Q: What is the target, and where does the binder sit?

A: It is a DUF3223 domain-containing protein from Schaalia, possibly just one domain of it. A 73-residue minibinder sits against its helices and neighboring loops. All structures and outcomes here come from computation, not from laboratory measurement.

Q: The target sequence is: MKELPRRVSICASPRAVPATVHRARFDAIDVQREITEVVYEALRAKGLKGRGLEVQGAHLVGEVLGQLKSFAKGRLPEGRRGAFEPVVSQPDLWEIRVNGRRFGAFRLYHAEPEGGDPDIVVLRFHQKDAPGIPSESMSDVQNQVMADAQMVFESGLSQRWGHVDHCAACLES

The starting binder is: MNARSRRALRFMLAVMRSQGFSPRQLRRLRRLFRRFVRRFERRKGRPPTLNELLAIGFALYFLIANADDDDDD

Folding the sequences together gives this model.
Amino acid sequence: MKELPRRVSICASPRAVPATVHRARFDAIDVQREITEVVYEALRAKGLKGRGLEVQGAHLVGEVLGQLKSFAKGRLPEGRRGAFEPVVSQPDLWEIRVNGRRFGAFRLYHAEPEGGDPDIVVLRFHQKDAPGIPSESMSDVQNQVMADAQMVFESGLSQRWGHVDHCAACLES
Amino acid sequence: MNARSRRALRFMLAVMRSQGFSPRQLRRLRRLFRRFVRRFERRKGRPPTLNELLAIGFALYFLIANADDDDDD
């Protein structure tokens, strides 16, 4: 297997101004919806309902957003022992790890478009160890999500993944 | 705001509280969330769906976090 050349993330070192983060929203793609749906699916699979589901749902969504915030500030450690690294099988992707503790291992895939508008586009989010995935299939499922994220990046380029001037998904006053 | 919007706001407050946002930041979320929901209703002529409410909430999370943050650094 040949490794792609090393890439350097714009968030590899601390940033005085946080990177701008756009959650892809175009055509049938809606990353914000995917984040909430993946979180709630994982919690329901552990049997949570009612108030417990609400409390843990807010906490886990908070972990996802907090990790993304820390990444945008350049505060996450890179590497296999860190919190993010390049996806070696796809040319433009990065992976951010979100530790759901007893609720599972989660992965967020993003790219860093040339031109820096947005600095970061978030493309997919999934639970790597979802209960419906046999252990022997976990790598194949993850590789398919990565390939799908790369396709979302490529297909959204002409629409800038739904990013517009005064973008609501990036909040503008 | 309708009951769906109030529920979405409670959720986003819980999200931000879980991440250590200050009481001042939480008050700002309340004010801005209500403002953007009202603006949405005027522009669209209907209340926002849950997904649209969460889009507003996630965007405000980053706006408030990036302004003058009190995060865990």
């Amino acid at each position: 297997m040949k490794e792609l050349p090393r890439r350097v993330s714009i968030c590899a070192s601390p940033r005085a101004v946080p990177a701008t983060v756009h959650r892809a929203r175009f055509d049938a793609i809606d990353v914000q919806r995917e984040i909430t749906e993946v979180v709630y699916e994982a919690l329901r699979a552990k049997g949570l309902k009612g108030r417990g589901l609400e409390v843990q749902g807010a906490h886990l969504v908070g972990e996802v957003l907090g990790q993304l915030k820390s990444f945008a500030k350049g505060r996450l450690p890179e590497g296999r022992r860190g919190a993010f690294e390049p996806v070696v099988s796809q040319p433009d992707l990065w992976e951010i790890r979100v530790n759901g503790r007893r609720f599972g291992a989660f992965r967020l895939y993003h790219a860093e478009p040339e031109g820096g508008d947005p600095d970061i586009v978030v493309l997919r989010f999934h639970q790597k160890d979802a209960p419906g995935i046999p252990s022997e299939s976990m790598s194949d499922v993850q590789n398919q999500v990565m390939a799908d994220a790369q396709m979302v990046f490529e297909s959204g380029l002409s629409q800038r993944w739904g990013h517009v001037d005064h973008c609501a998904a990036c909040l503008e006053s | 705001m309708n009951a769906r919007s109030r529920r979405a706001l409670r959720f986003m407050l819980a999200v931000m509280r879980s991440q250590g946002f200050s009481p001042r930041q939480l008050r700002r979320l309340r004010r801005l969330f209500r403002r953007f929901v009202r603006r949405f209703e005027r522009r669209k002529g209907r209340p926002p769906t849950l997904n649209e409410l969460l889009a507003i909430g996630f965007a405000l999370y980053f706006l408030i976090a990036n302004a003058d943050d009190d995060d865990d650094d």

Which residues meet?

A: The binder's first helix lies near target Gly57 to Gly62. Its third helix runs from target Gln32 past Leu65 to Lys69, and its second reaches the target's C-terminal loop. Each trial alters the best design so far, called the template.

Q: The first trial is F36R. Binder Phe36, in the second helix, rests against target Leu171. What happens?

A: The swap is predicted to stabilize the complex greatly, and it enters the template. Arg36 only grazes target Ala168, Glu172 and Ser173. Its positive charge may suit this acidic chain end, though no salt bridge appears.

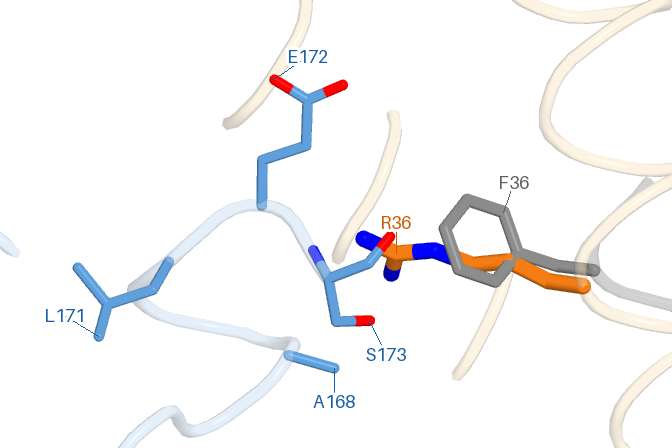
F36R, with the old side chain gray, the new one orange, and target Ala168, Leu171, Glu172 and Ser173 blue. Each close-up shows one of several predicted models, with close polar atoms joined by dashes; the discussion ignores those that don't recur across predictions.

Q: What about R36W, replacing that light touch on the target's tail with a large ring?

A: This variant is predicted to bind much more weakly. Trp36 leans on target Leu171 as phenylalanine did, so that hydrophobic contact apparently cannot substitute for arginine.

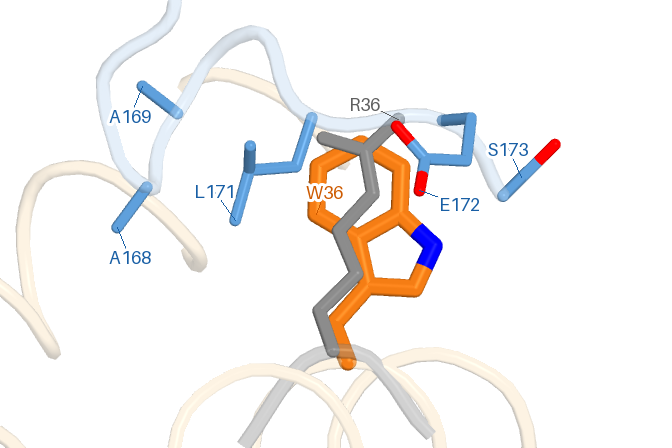
R36W beside target Ala168, Leu171 and Glu172.

Q: And R36A, which trims away the arginine's reach toward target Glu172?

A: It is predicted to destabilize the complex severely, and the binder's placement becomes uncertain. Arginine therefore seems to contribute something of its own, beyond removing an aromatic ring.

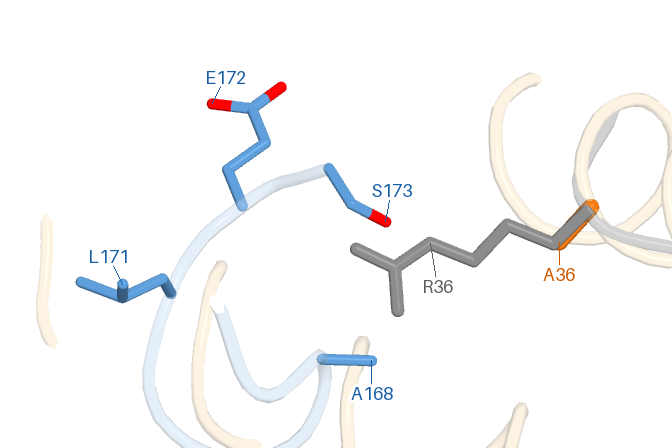
R36A near target Leu171, Glu172 and Ser173.

Q: Binder Phe62, in the third helix, contacts target Arg23, Leu65, Leu68 and Lys69. How does F62K fare?

A: The lysine variant is predicted to bind far more weakly, with no reliable docking. It probably loses the ring's fit against the leucines while bringing positive charge near basic residues.

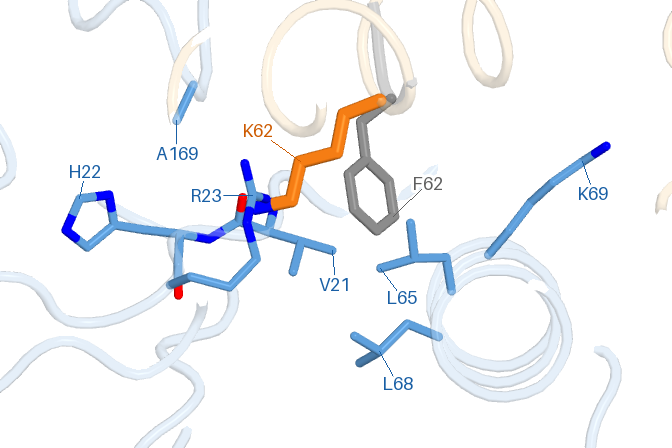
F62K amid target Arg23, Leu65, Leu68 and Lys69.

Q: Binder Ala55, also in the third helix, hydrogen-bonds through its backbone to target Gln32. What does A55T do?

A: It is predicted to destabilize the complex strongly. Yet Thr55 hydrogen-bonds to target Arg25 and Gln32, binder Arg7 gains a salt bridge to target Glu54, and binder Asn51 bonds to target Asp30. Binder Phe62 loses target Arg23. The contacts don't readily explain the result, though a branched side chain may crowd this spot or strain the helix.

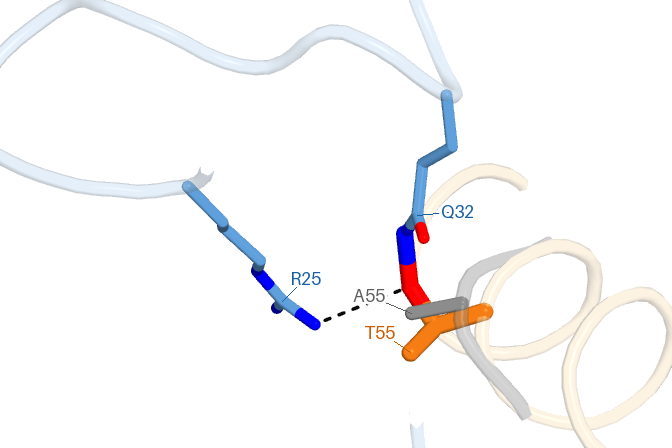
A55T next to target Arg25 and Gln32.

Q: Binder Tyr61, on the same helix, lies against target Leu65 and hydrogen-bonds to the backbone of target Gly66. What of Y61H?

A: The histidine version is predicted to bind much more weakly and has no dependable position. Its smaller, more polar ring may cover Leu65 poorly.

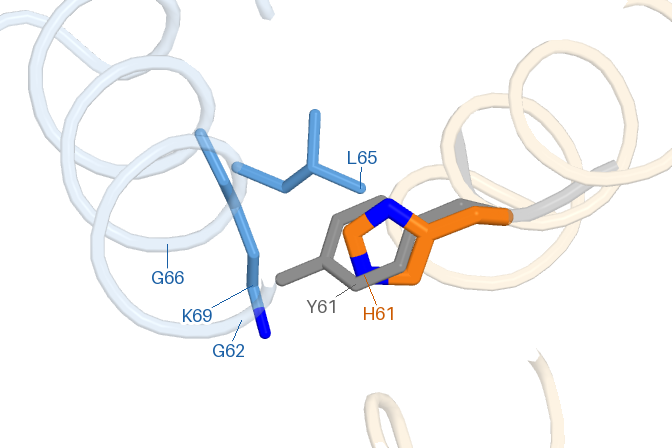
Y61H with target Leu65, Gly66 and Lys69.

Q: F62M puts a flexible, nonpolar chain where the ring meets target Arg23, Leu65, Leu68 and Lys69. What follows?

A: The swap is predicted to destabilize the complex sharply, leaving the arrangement in doubt. Since uncharged methionine also fares badly, the ring's broad, rigid shape likely matters.

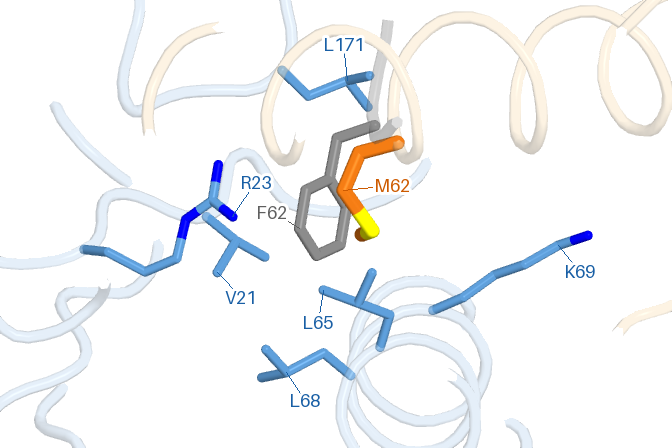
F62M among target Arg23, Leu65, Leu68 and Lys69.

Q: How about A55I, at the alanine whose backbone bonds to target Gln32?

A: This design is predicted to bind far more weakly, and no trustworthy complex emerges. Isoleucine and threonine both branch close to the backbone, which suggests that this shape fits poorly whatever its polarity.

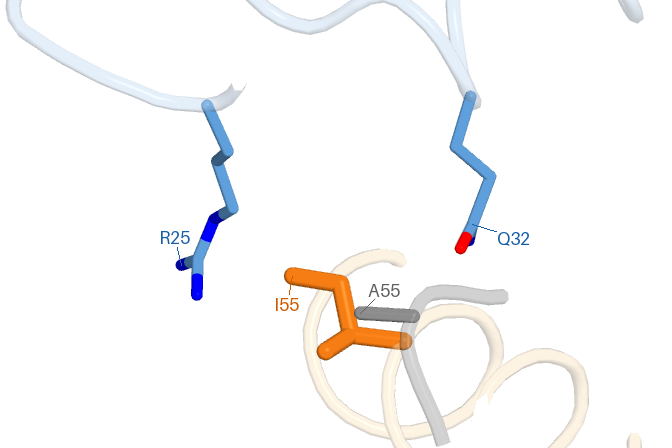
A55I facing target Arg25 and Gln32.

Q: Binder Phe58, in the third helix, touches target Gln32, Val61 and Leu65. What is the outcome of F58M?

A: Methionine is predicted to destabilize the complex heavily, and the docking is unresolved. The ring spans two target helices, a gap that a slimmer chain may not fill.

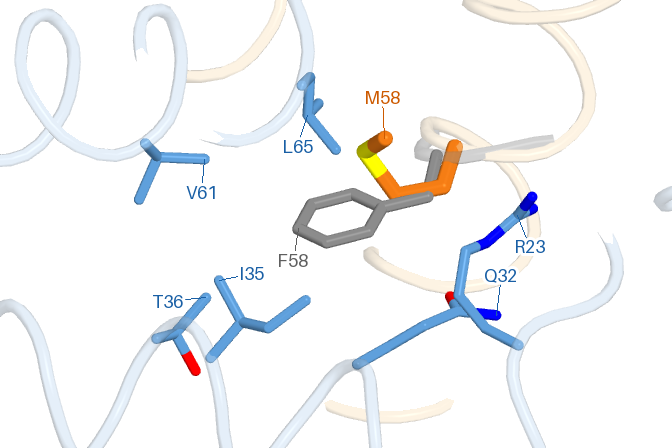
F58M near target Gln32, Val61 and Leu65.

Q: In the template, third-helix Leu63 rests on target Glu172. What comes of L63S?

A: The variant is predicted to bind much more weakly. Ser63 keeps no lasting contact with the target. Leucine may help hold the target's tail, or support the binder's own helix.

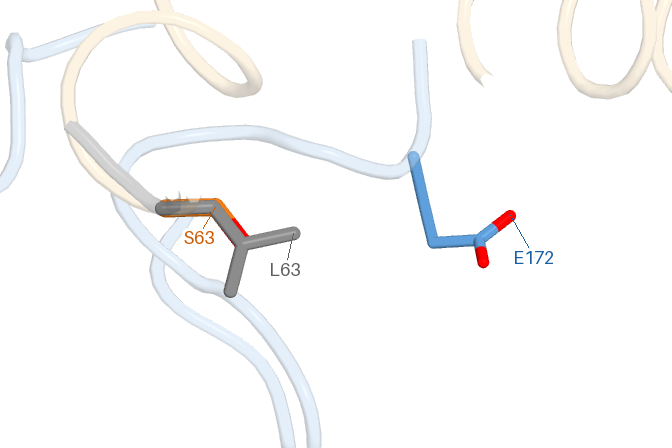
L63S with target Glu172.

Q: Binder Val15, in the first helix, nestles against target Ala58 and Val61. What does V15F bring?

A: It is predicted to destabilize the complex greatly, with no clear placement for the binder. The helices probably approach too closely here to admit a ring.

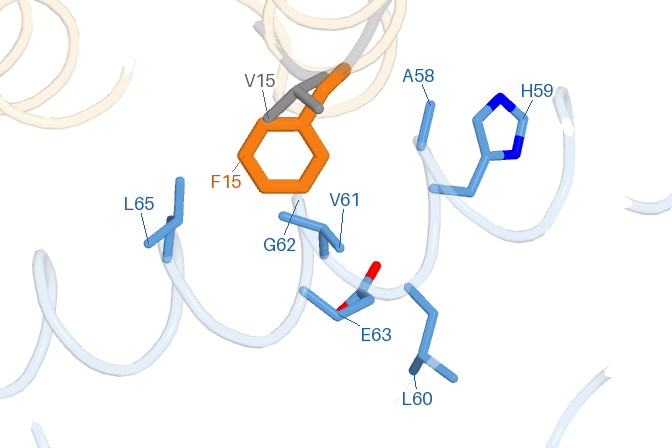
V15F against target Ala58, Val61 and Gly62.

Q: Third-helix Ala59 touches target Ala169 in the template. How does A59R turn out?

A: With arginine there, the binder is predicted to bind far more weakly, and its position is unsettled. A long, charged chain likely has too little room against the target's loop.

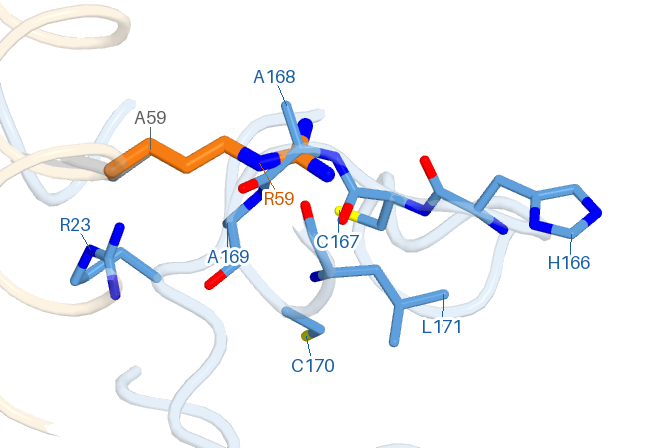
A59R beside target Arg23, Ala169 and Leu171.

Q: Y61L replaces the tyrosine that meets target Leu65 and the Gly66 backbone with an aliphatic side chain. What is the result?

A: Leucine is predicted to destabilize the complex severely, and no convincing docking is found. It lacks both the hydroxyl and the flat ring, so either loss could be responsible.

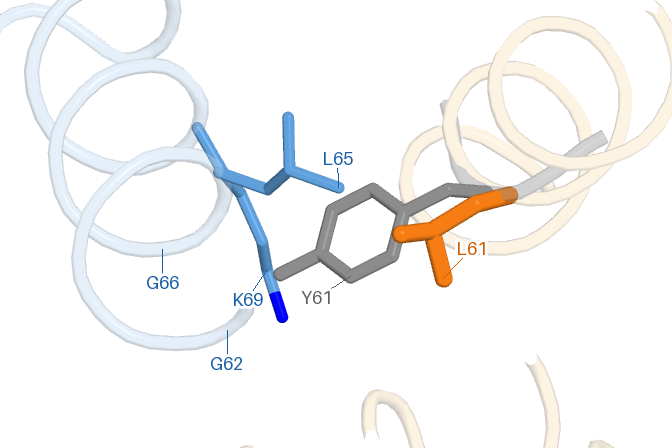
Y61L near target Gly62, Leu65 and Gly66.

Q: And Y61F, which keeps the ring that lies on target Leu65 but drops the hydroxyl that reaches Gly66?

A: It is predicted to bind more tightly, and Phe61 joins Arg36 in the template. The ring now touches target Leu65 and Lys69. Binder Gln19 gains a hydrogen bond to target Glu63, and binder Asn51 bonds to target Asp30 and Gln32. Meanwhile, binder Leu54 loosens from target Thr36, and binder Phe62 from target Arg23. The ring, rather than its hydroxyl, seems to be what counts.

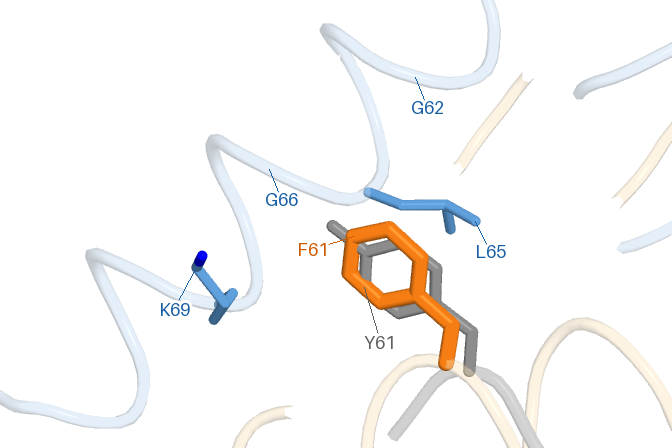
Y61F alongside target Leu65, Gly66 and Lys69.

Q: Binder Asp70, in the acidic tail, has no persistent target contact. What does D70S do?

A: The complex is predicted to be about as stable, so the template stays. Ser70 likewise makes no regular contact, though binder Ala59 loses its touch on target Ala169. The position probably lies too far out to matter much.

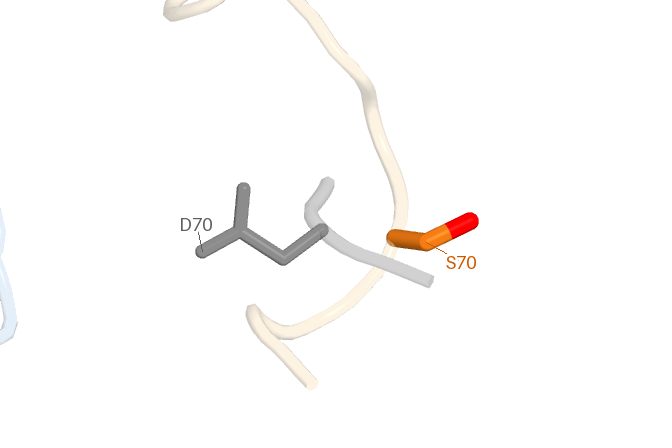
D70S, with no target residue near enough to be drawn.

Q: What about F61Q, where the binder's ring now meets target Leu65 and Lys69?

A: Glutamine is predicted to destabilize the complex strongly, leaving the binder without a credible position. Together with histidine and leucine, it suggests that this surface prefers a flat, six-membered ring.

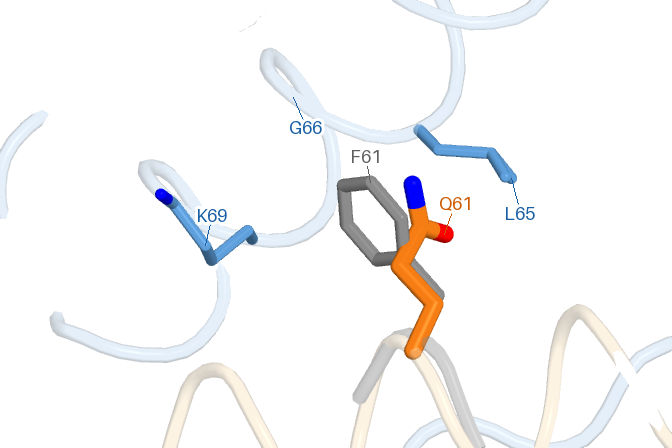
F61Q with target Leu65, Gly66 and Lys69.

Q: Binder Leu54, early in the third helix, only brushes target Gln32 and Thr36. How does L54R do?

A: Predicted binding is essentially unchanged, and the template keeps leucine. Arg54 lies against target Thr36 and hydrogen-bonds to it. Binder Gln19 reaches target Gly66 and binder Phe58 reaches target Ile35 and Thr36, but binder Asn51 loses its bond to target Gln32. The gains and the loss may cancel.

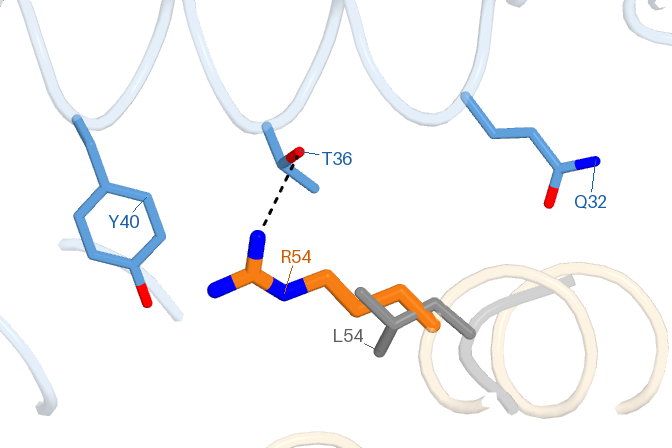
L54R near target Gln32, Thr36 and Tyr40.

Q: Binder Phe58 now contacts target Arg23, Gln32, Val61 and Leu65. What happens with F58I?

A: The isoleucine variant is predicted to bind much more weakly, with its docking unclear. Like methionine, it is hydrophobic but probably cannot match the ring's breadth.

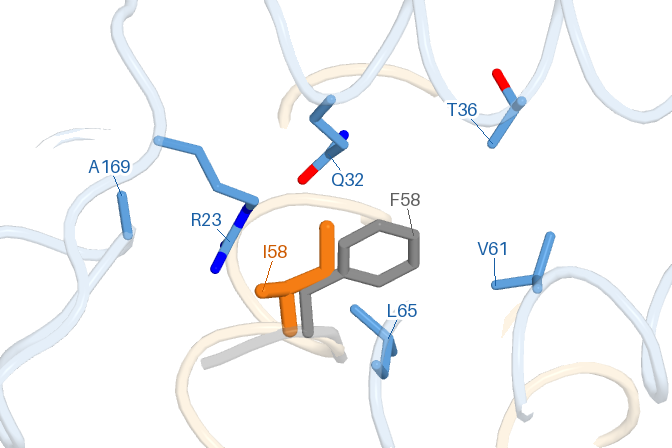
F58I amid target Arg23, Gln32, Val61 and Leu65.

Q: Which design is best overall?

A: The one carrying F36R and Y61F. It is predicted to bind far more tightly than the starting binder, and its interface is modelled with confidence.

Its sequence is: MNARSRRALRFMLAVMRSQGFSPRQLRRLRRLFRRRVRRFERRKGRPPTLNELLAIGFALFFLIANADDDDDD

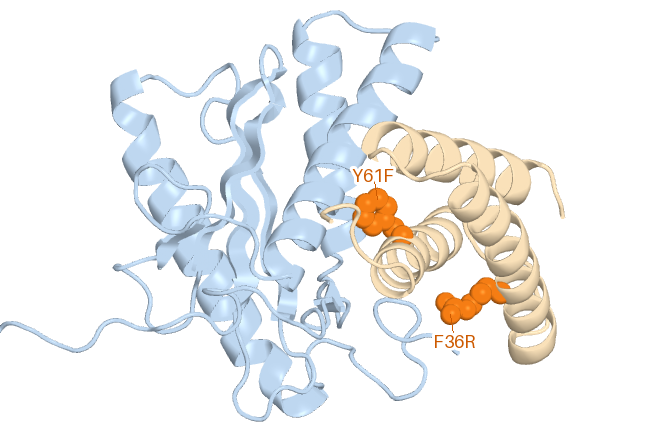
The whole final complex, with the target pale blue, the binder pale orange, and the side chains changed by F36R and Y61F as orange spheres.

Q: What does this target want from a binder?

A: The predictions favor phenylalanines at binder positions 58, 61 and 62, clustered around target Leu65 and extending toward target Val61, Leu68 and Lys69. They favor compact residues where the chains come close: Val15, Ala55 and Ala59. Near the target's C-terminal tail, they prefer arginine at 36 and leucine over serine at 63.

Binder Phe11, Ser18, Gln19, Asn51, Ala65 and Asn66 also line the modelled interface, but none is varied here. Positions 54 and 70 tolerate the swaps tried.

The predictions argue against nonaromatic or small polar replacements for the central rings, extra bulk at the close approaches, and aromatics or alanine at 36. They also caution against judging a swap by its new hydrogen bonds, since fit appears to matter more on this surface.